The target is CheY, a putative response regulator from Deinococcus: MRPTLRILLLEPDPGDLLLVQEALSRHPAVAVTCCQCAADVLSALRDPDLTLPHLILMEPYLPKESGVDLIRTIKNDPRSGFIPLIALSSVDDMASVALAYSLGVSSYVLKPSTYKDFEARLDAMLNFWHFAGQHLPVAQ

The starting binder is a 115-residue nanobody: QVQLVESGGGLVQAGGSLRLSCAASGFTFPIIEVYWYRQAPGKEREWVAAINIPKGRTEYADSVKGRFTISRDNAKNTVYLQMNSLKPEDTAVYYCYVVSLDSYWGQGTQVTVSA

The predicted pose of the binder on its target:
Amino acid sequence: MRPTLRILLLEPDPGDLLLVQEALSRHPAVAVTCCQCAADVLSALRDPDLTLPHLILMEPYLPKESGVDLIRTIKNDPRSGFIPLIALSSVDDMASVALAYSLGVSSYVLKPSTYKDFEARLDAMLNFWHFAGQHLPVAQ
Amino acid sequence: QVQLVESGGGLVQAGGSLRLSCAASGFTFPIIEVYWYRQAPGKEREWVAAINIPKGRTEYADSVKGRFTISRDNAKNTVYLQMNSLKPEDTAVYYCYVVSLDSYWGQGTQVTVSA
């Protein structure tokens, strides 16, 4: 029996949110907290009474605010900077991908064009982090 | 050295048009996002429009949709905000916010729309 993997999810596009939630719902050992904006993410990470997520899964290109600034803030904060941050985006140009990695993103996952491929990529990501992610901080 | 030069503000009558410019230079990493914000006297700064440069994707606040257009001149590394059908409630200082490896605010340009 796998321990429950806690994921903090920020996905502003309602269609993509539904796809991610559907794919994650196939994994009973996953607990997802959905955030609507950067402020929700920061509040969840800064609340000393809340358990930190094992992973942050987010779209870096938000509609009304900079997800790049959010990533920078998360990674520069000693409380949250250790948490693997996985970018999930349809943006595939070299400069955007390089920026995300330069900011400390652990993995940049391109959103595929079909639901089947979406599901398969999320499955692969979950399997990797579930098994390889045993280094995630648990006492913070 | 990073420089942002905002221009194009001024006084205009209601129903008129202005075109704001945000000219960027000195960036060592490509500019990824540009935002326009505005701040009216006594109010909080509010988002107006955004462009994601690699995607060419634009987004607008509901209050300006159909009236404002954000665009980019690739040759000049300049982002524009075309403001049409201006209303007195559009009166504000307009700021560009440029996101690259670091993020930078412009100094602001005043737009005043008289009734």
């Amino acid at each position: 029996m796998r321990p429950t993997l806690r994921i903090l999810l920020l996905e502003p596009d309602p269609g993509d949110l539904l796809l991610v939630q559907e794919a994650l719902s196939r994994h009973p050992a996953v607990a997802v907290t959905c955030c609507q904006c950067a402020a929700d993410v920061l509040s969840a990470l800064r609340d000393p009474d809340l358990t930190l997520p094992h992973l942050i899964l987010m779209e870096p290109y938000l509609p009304k605010e900079s997800g790049v600034d959010l990533i920078r803030t998360i990674k520069n904060d000693p409380r949250s900077g250790f948490i693997p941050l996985i970018a999930l985006s349809s943006v595939d140009d070299m400069a955007s991908v390089a920026l995300a990695y330069s900011l400390g993103v652990s993995s940049y996952v391109l959103k595929p064009s079909t639901y089947k491929d979406f599901e398969a990529r999320l499955d692969a990501m979950l399997n990797f982090w579930h098994f390889a992610g045993q280094h995630l901080p648990v006492a913070q | 050295q990073v420089q942002l030069v905002e221009s194009g503000g001024g006084l205009v009558q209601a129903g008129g048009s202005l075109r704001l410019s945000c000219a960027a230079s000195g960036f060592t990493f490509p500019i990824i996002e540009v935002y326009w914000y505005r701040q009216a006297p006594g109010k909080e700064r509010e988002w107006v429009a955004a462009i994601n440069i690699p995607k060419g994707r634009t987004e607008y606040a509901d209050s300006v949709k159909g009236r404002f257009t954000i665009s980019r001149d690739n040759a000049k590394n300049t982002v524009y905000l075309q403001m049409n059908s201006l209303k007195p409630e559009d009166t504000a200082v307009y700021y560009c916010y440029v996101v690259s490896l670091d993020s930078y605010w412009g100094q602001g340009t005043q737009v005043t729309v008289s009734a």

The site combines two target loops, Y61 to S66 and S90 to D93, with neighboring helices that offer hydrophobic V68, A95 and L99 and charged D69 and R72. The nanobody meets it with its three binding loops, CDR1 to CDR3, and some framework. Numbering runs sequentially along each chain, not by an antibody scheme. Every structure and effect here is a computer prediction, not a measurement.

Would E33->Q strengthen how the binder grips the target?

Result: Yes, it strengthens predicted binding. In CDR1, the glutamate hydrogen bonds to target S66. Glutamine instead bonds to the backbone of target L62 and rests against Y61, while binder Y35 also picks up a bond to L62. Unlike a carboxylate, an amide is neutral and can donate a hydrogen bond, which probably suits this stretch of backbone. The variant becomes the baseline, the design that the next change builds on.

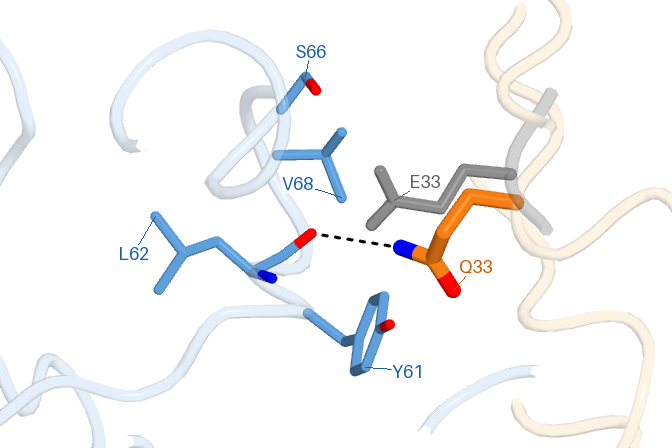
E33->Q beside target Y61, L62 and S66, with the old side chain gray, the new one orange and target residues blue. Only one of the repeated predictions is pictured each time, with dashes for its possible hydrogen bonds; a bond that most other predictions lack is treated as absent in the text.

Does F29->W/P54->M help or hurt?

Result: It hurts predicted binding badly. At CDR1 position 29, phenylalanine touches target A95 and L99, whereas tryptophan touches A98 and L99. In CDR2, methionine meets target D93 just as proline does. The larger ring may sit awkwardly on the helix, but these small shifts hardly explain such a loss. The baseline stays.

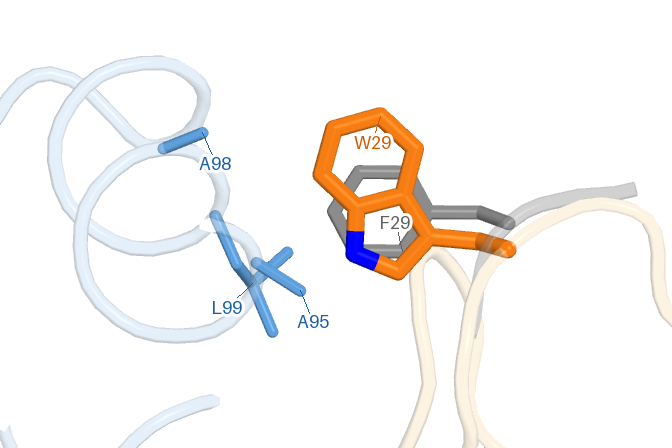
F29->W with target A95, A98 and L99.

Can I order I32->V/P54->Y without worrying about losing binding?

Result: Yes, binding is expected to improve. The smaller valine in CDR1 keeps isoleucine's contacts with target A95 and L99 but gives up Y61 and S96. Tyrosine extends position 54 from target D93 to A95 as well. Elsewhere, binder Y37 and K55 gain hydrogen bonds to the target backbone at K64 and S90, respectively, suggesting that the whole nanobody settles in better. Both changes carry forward, with neither tested alone.

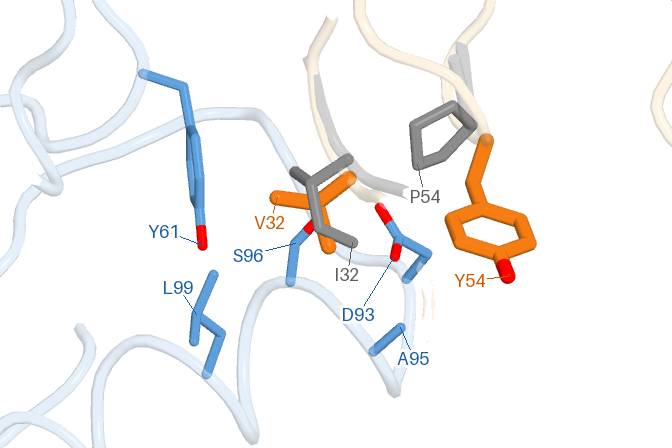
I32->V/P54->Y with target Y61, D93, A95, S96 and L99.

What happens to binding if we go with A50->Y/Y54->D?

Result: Predicted binding gets weaker. In CDR2, A50 only grazes target P63, and tyrosine makes fuller contact. Aspartate at 54, however, loses target A95 and puts a negative charge beside target D93. Binder Q33 and Y37 also lose their bonds to the target backbone. Charge repulsion is a plausible cause, though added bulk at 50 could contribute. Neither change is kept.

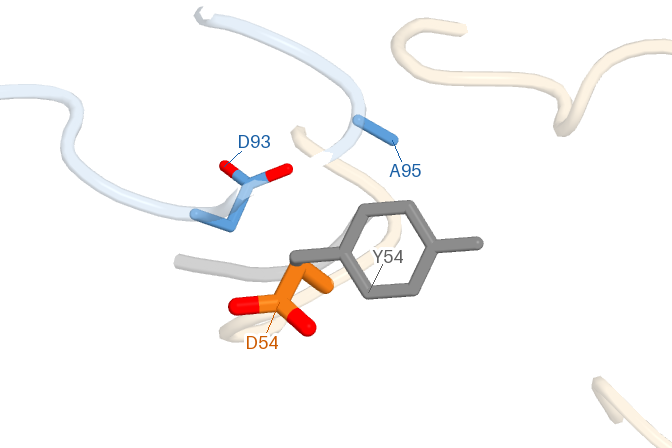
Y54->D with target D93 and A95.

Would R57->L/V99->Y tighten the binder's grip?

Result: No, the modelled grip is far weaker. In the baseline, R57 in CDR2 just brushes target S90, and V99 in CDR3 sits against target V68. The variant cannot be placed reliably, so its contacts are unknown. Tyrosine may be too large for the valine's space, but losing the arginine could matter too. We keep the baseline.

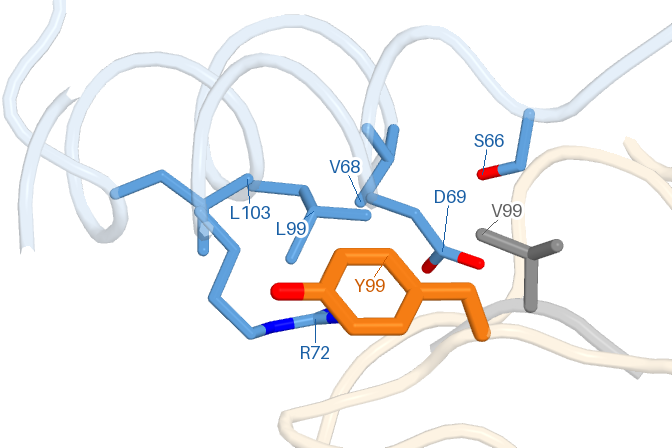
V99->Y laid onto the earlier design's pose, with target V68, D69, R72 and L99.

Does Y97->I help or hurt?

Result: It hurts, and the predicted loss is large. This CDR3 tyrosine lies against target D69 and hydrogen bonds to it. With isoleucine, no dependable arrangement of the complex emerges. Since this is a lone change, the loss belongs to position 97, probably because a short, nonpolar side chain supplies neither the ring's reach nor its hydroxyl. Y97 stays.

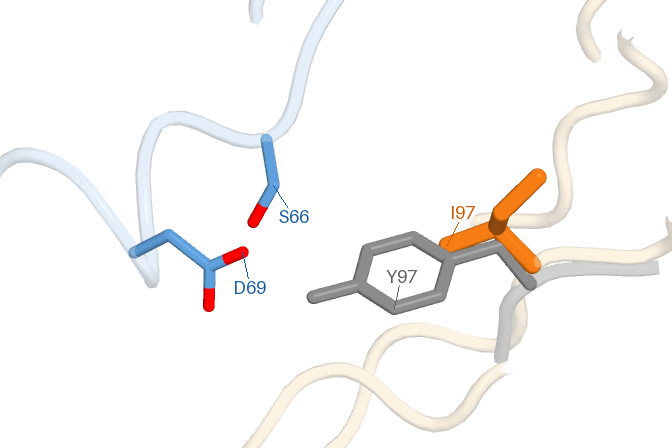
Y97->I with target S66 and D69.

Can I order N52->H without putting binding at risk?

Result: Yes, predicted binding holds steady. The CDR2 asparagine skims target Y61 and V91. Histidine presses against both and adds a hydrogen bond to target S96. That looks like progress, yet brings no clear benefit, perhaps because burying a polar ring costs about what the contacts return. The baseline keeps N52.

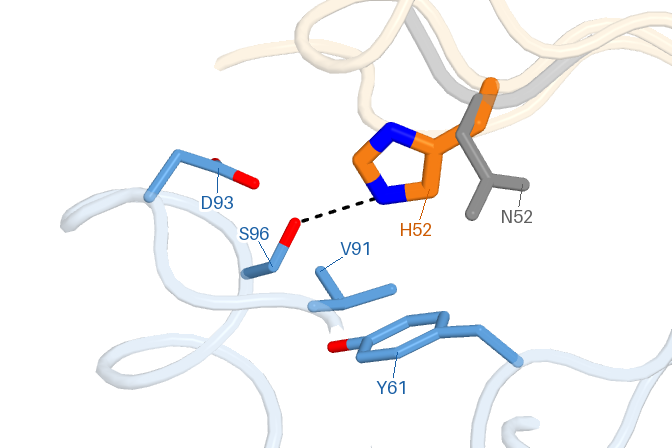
N52->H with target Y61, V91, D93 and S96.

What happens to binding with F29->S/E59->Y?

Result: It improves in the prediction. Serine gives up the phenylalanine's contacts with target A98 and L99 and finds no lasting partner. In CDR2, tyrosine replaces glutamate against target P63, and binder V32 regains contact with target Y61. Aromatic rings often pair well with proline, which may explain the gain, although the two changes are not separated. This variant is the new baseline.

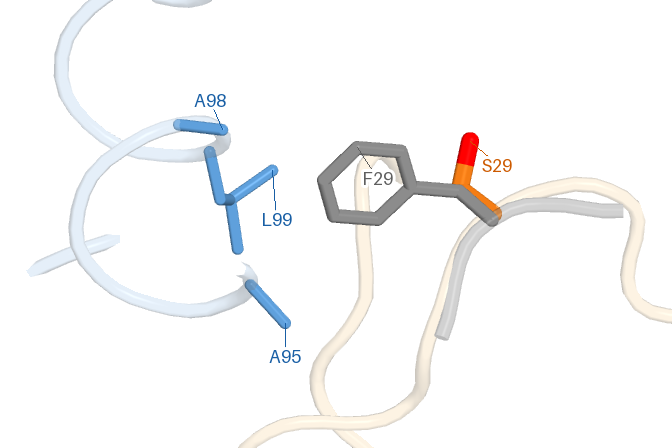
F29->S with target A95, A98 and L99.

Would P30->V/Q33->F give the binder a stronger hold?

Result: No, the computed hold weakens sharply. In CDR1, proline rests on target A95, which valine scarcely reaches. Phenylalanine at 33 still meets target Y61 but cannot make glutamine's bond to the L62 backbone, and binder V32 slips off Y61. The missing bond and a loop no longer stiffened by proline are both reasonable suspects. The pair is dropped.

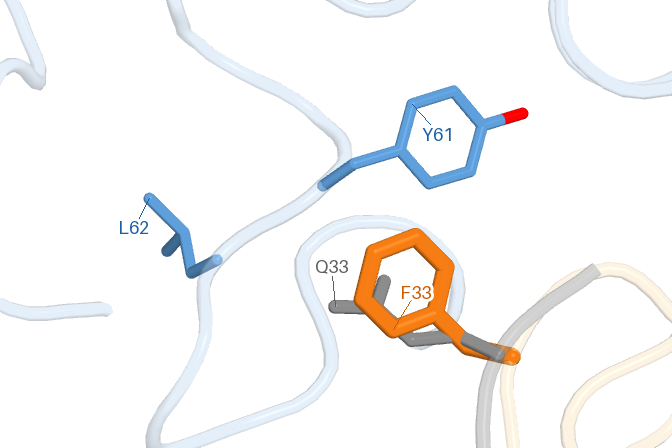
Q33->F with target Y61 and L62.

Does N52->T/S103->N help or hurt?

Result: It hurts predicted binding. Threonine loses the light contacts that N52 makes with target V91, D93 and S96. In CDR3, S103 hydrogen bonds to target D69, and asparagine adds bonds to target S66 and R72. Meanwhile, binder Y35 loses contact with target P63. The cause is unclear, but extra hydrogen bonds evidently do not guarantee a better design. The baseline stands.

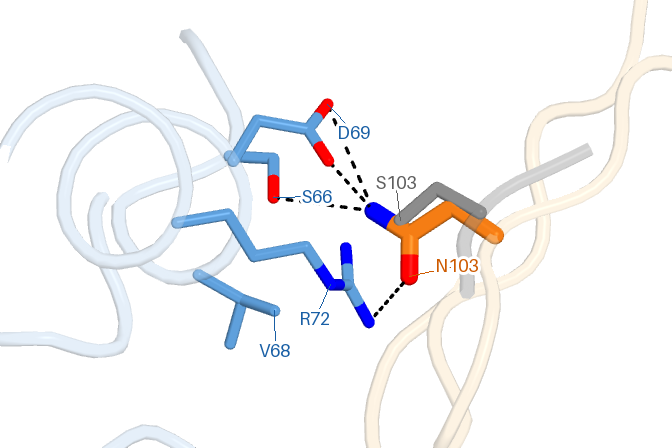
S103->N with target S66, D69 and R72.

Can I order P30->M/S100->F and count on keeping binding?

Result: No, binding is predicted to drop steeply. In the baseline, P30 contacts target A95, and the backbone of S100 in CDR3 hydrogen bonds to target R72. The variant yields no trustworthy complex to inspect. Phenylalanine has the same backbone atoms, but its bulk might push them out of position, and replacing proline might reshape CDR1. Both changes are discarded.

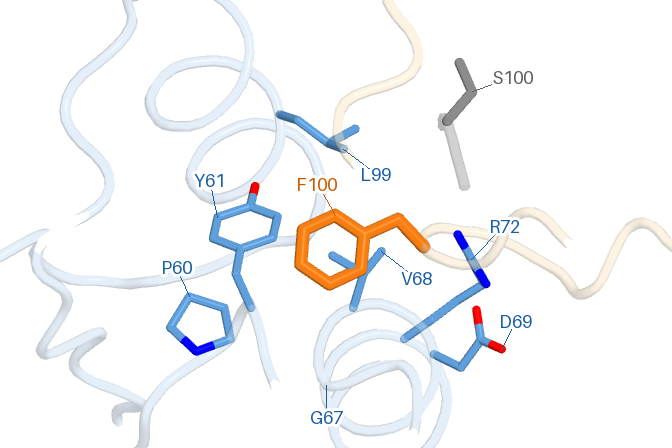
S100->F laid onto the earlier design's pose, with target Y61, V68, R72 and L99.

What happens if we go with K55->Y/D102->E?

Result: Nothing really; predicted binding is roughly unchanged. The CDR2 lysine bonds to the backbone of target S90 and forms a salt bridge with D92. Tyrosine trades these for close contact with target S90 and V91, possibly an even exchange. In CDR3, either acid at 102 only grazes target R72. The baseline stays as it is.

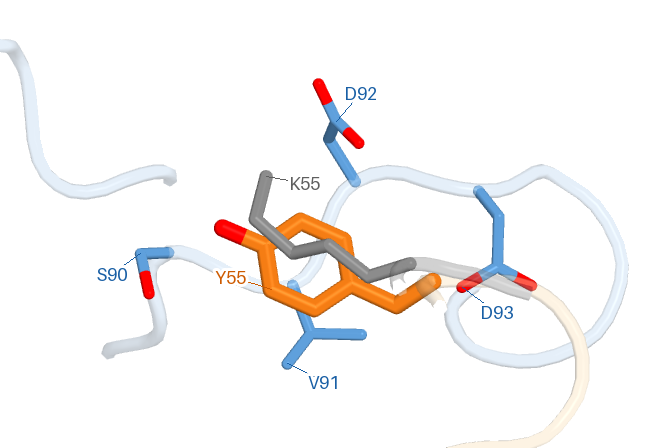
K55->Y with target S90, V91 and D92.

Would N52->L strengthen the grip?

Result: No, modelled binding stays roughly where it was. Asparagine lightly touches target V91, D93 and S96, while leucine nestles against Y61 and V91. At the same time, binder Q33 loses its contact with target Y61, so one gain may cancel one loss. We continue with N52.

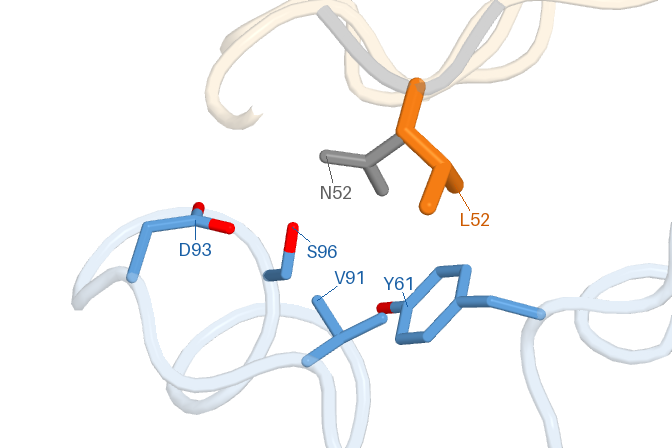
N52->L with target Y61, V91, D93 and S96.

Does P30->I/Y54->F help or hurt?

Result: It hurts, according to the prediction. Isoleucine touches target A95 as proline does, and phenylalanine keeps tyrosine's contacts with target D93 and A95. The contacts therefore do not explain the decline. Proline's rigidity, or tyrosine's hydroxyl in these polar surroundings, may be worth something. Neither change carries forward.

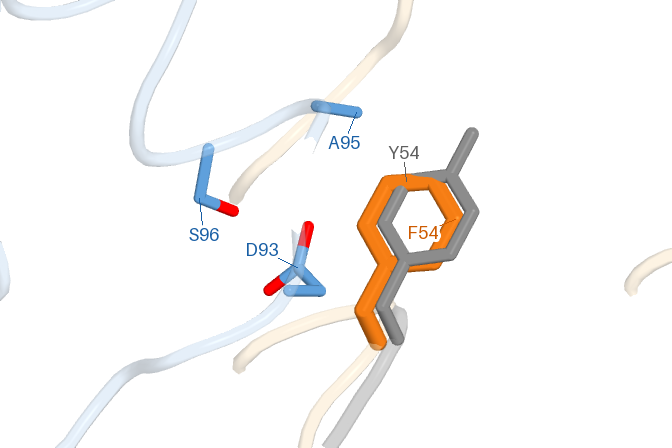
Y54->F with target D93, A95 and S96.

Can I order Y35->S/L101->E without worrying about binding?

Result: No, a large drop is predicted. Y35 in CDR1 lies along target P63 to S66 and bonds to the backbone of L62 and E65. L101 in CDR3 leans on target L99 while its backbone bonds to target R72. The variant's placement is too uncertain to read. Serine is probably too short to replace the tyrosine, and glutamate is a poor partner for a hydrophobic patch, so either could be responsible. We keep the baseline.

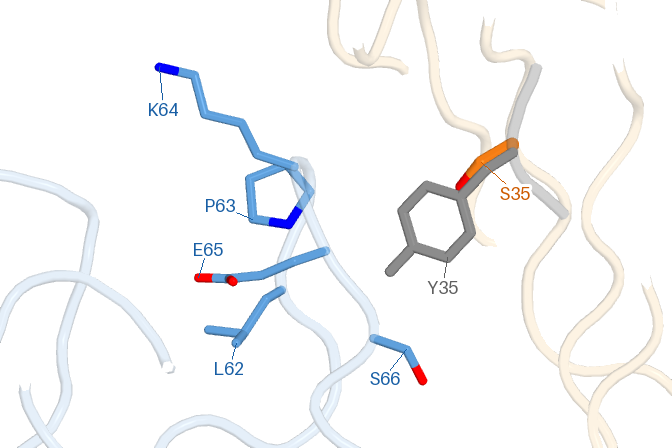
Y35->S with the target loop from L62 to S66.

What happens to binding with Y35->T/Y54->N?

Result: Computed binding gets far weaker. These changes remove the ring that spans the target's L62 to S66 stretch and the one that covers target D93 and A95. No reliable complex shows what the replacements do. Small polar side chains likely cannot cover those surfaces, though the blame cannot be divided between them. The baseline is unchanged.

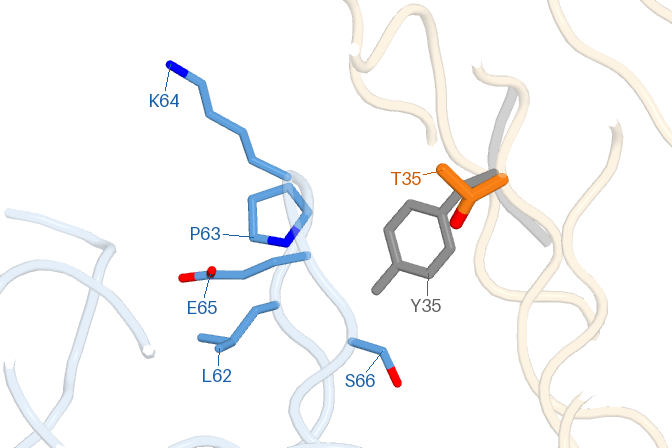
Y35->T with the target loop from L62 to S66.

The best design overall carries F29->S/I32->V/E33->Q/P54->Y/E59->Y. Its interface is modelled with confidence, and its predicted binding is far better than the starting nanobody's.

Its sequence is: QVQLVESGGGLVQAGGSLRLSCAASGFTSPIVQVYWYRQAPGKEREWVAAINIYKGRTYYADSVKGRFTISRDNAKNTVYLQMNSLKPEDTAVYYCYVVSLDSYWGQGTQVTVSA

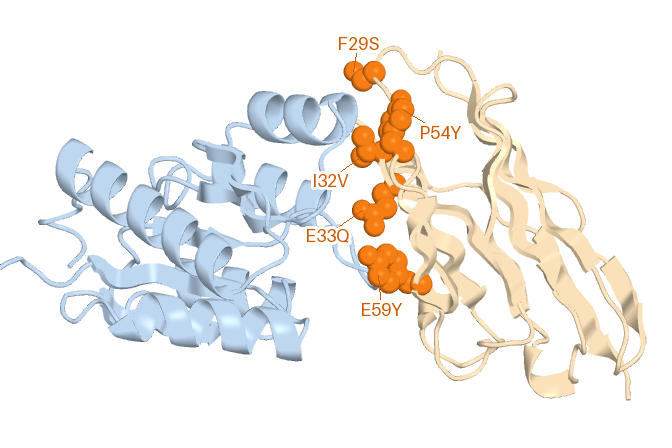
The final complex, with the target pale blue, the binder pale orange and side chains that differ from the start as orange spheres.

So what does this target want? Along its Y61 to S66 loop, the predictions favor side chains that bond to exposed backbone and rings that cover it. Binder Q33, Y35, Y37 and W47 supply the bonds, and Y59 lies against target P63. On the helices, they favor modest hydrophobic residues: binder P30, V32 and L101 around target A95 and L99, and binder V99 against target V68. Target D69 takes hydrogen bonds from binder Y97 and S103, while target R72 meets the CDR3 backbone. Near target D93 and A95, the best designs have tyrosine at binder position 54.

The cases for Q33 and Y97 are the cleanest, since each rests on a single change. There is latitude elsewhere in the binder: 52 accepts histidine or leucine, 55 and 102 tolerate the pair tried, and the best design needs no ring at 29.

The predictions argue against swapping Y97 for isoleucine. With the caution that paired changes deserve, they also disfavor shrinking binder Y35, replacing P30, putting bulky rings at 33, 99 or 100, and placing acids beside target D93 or L99.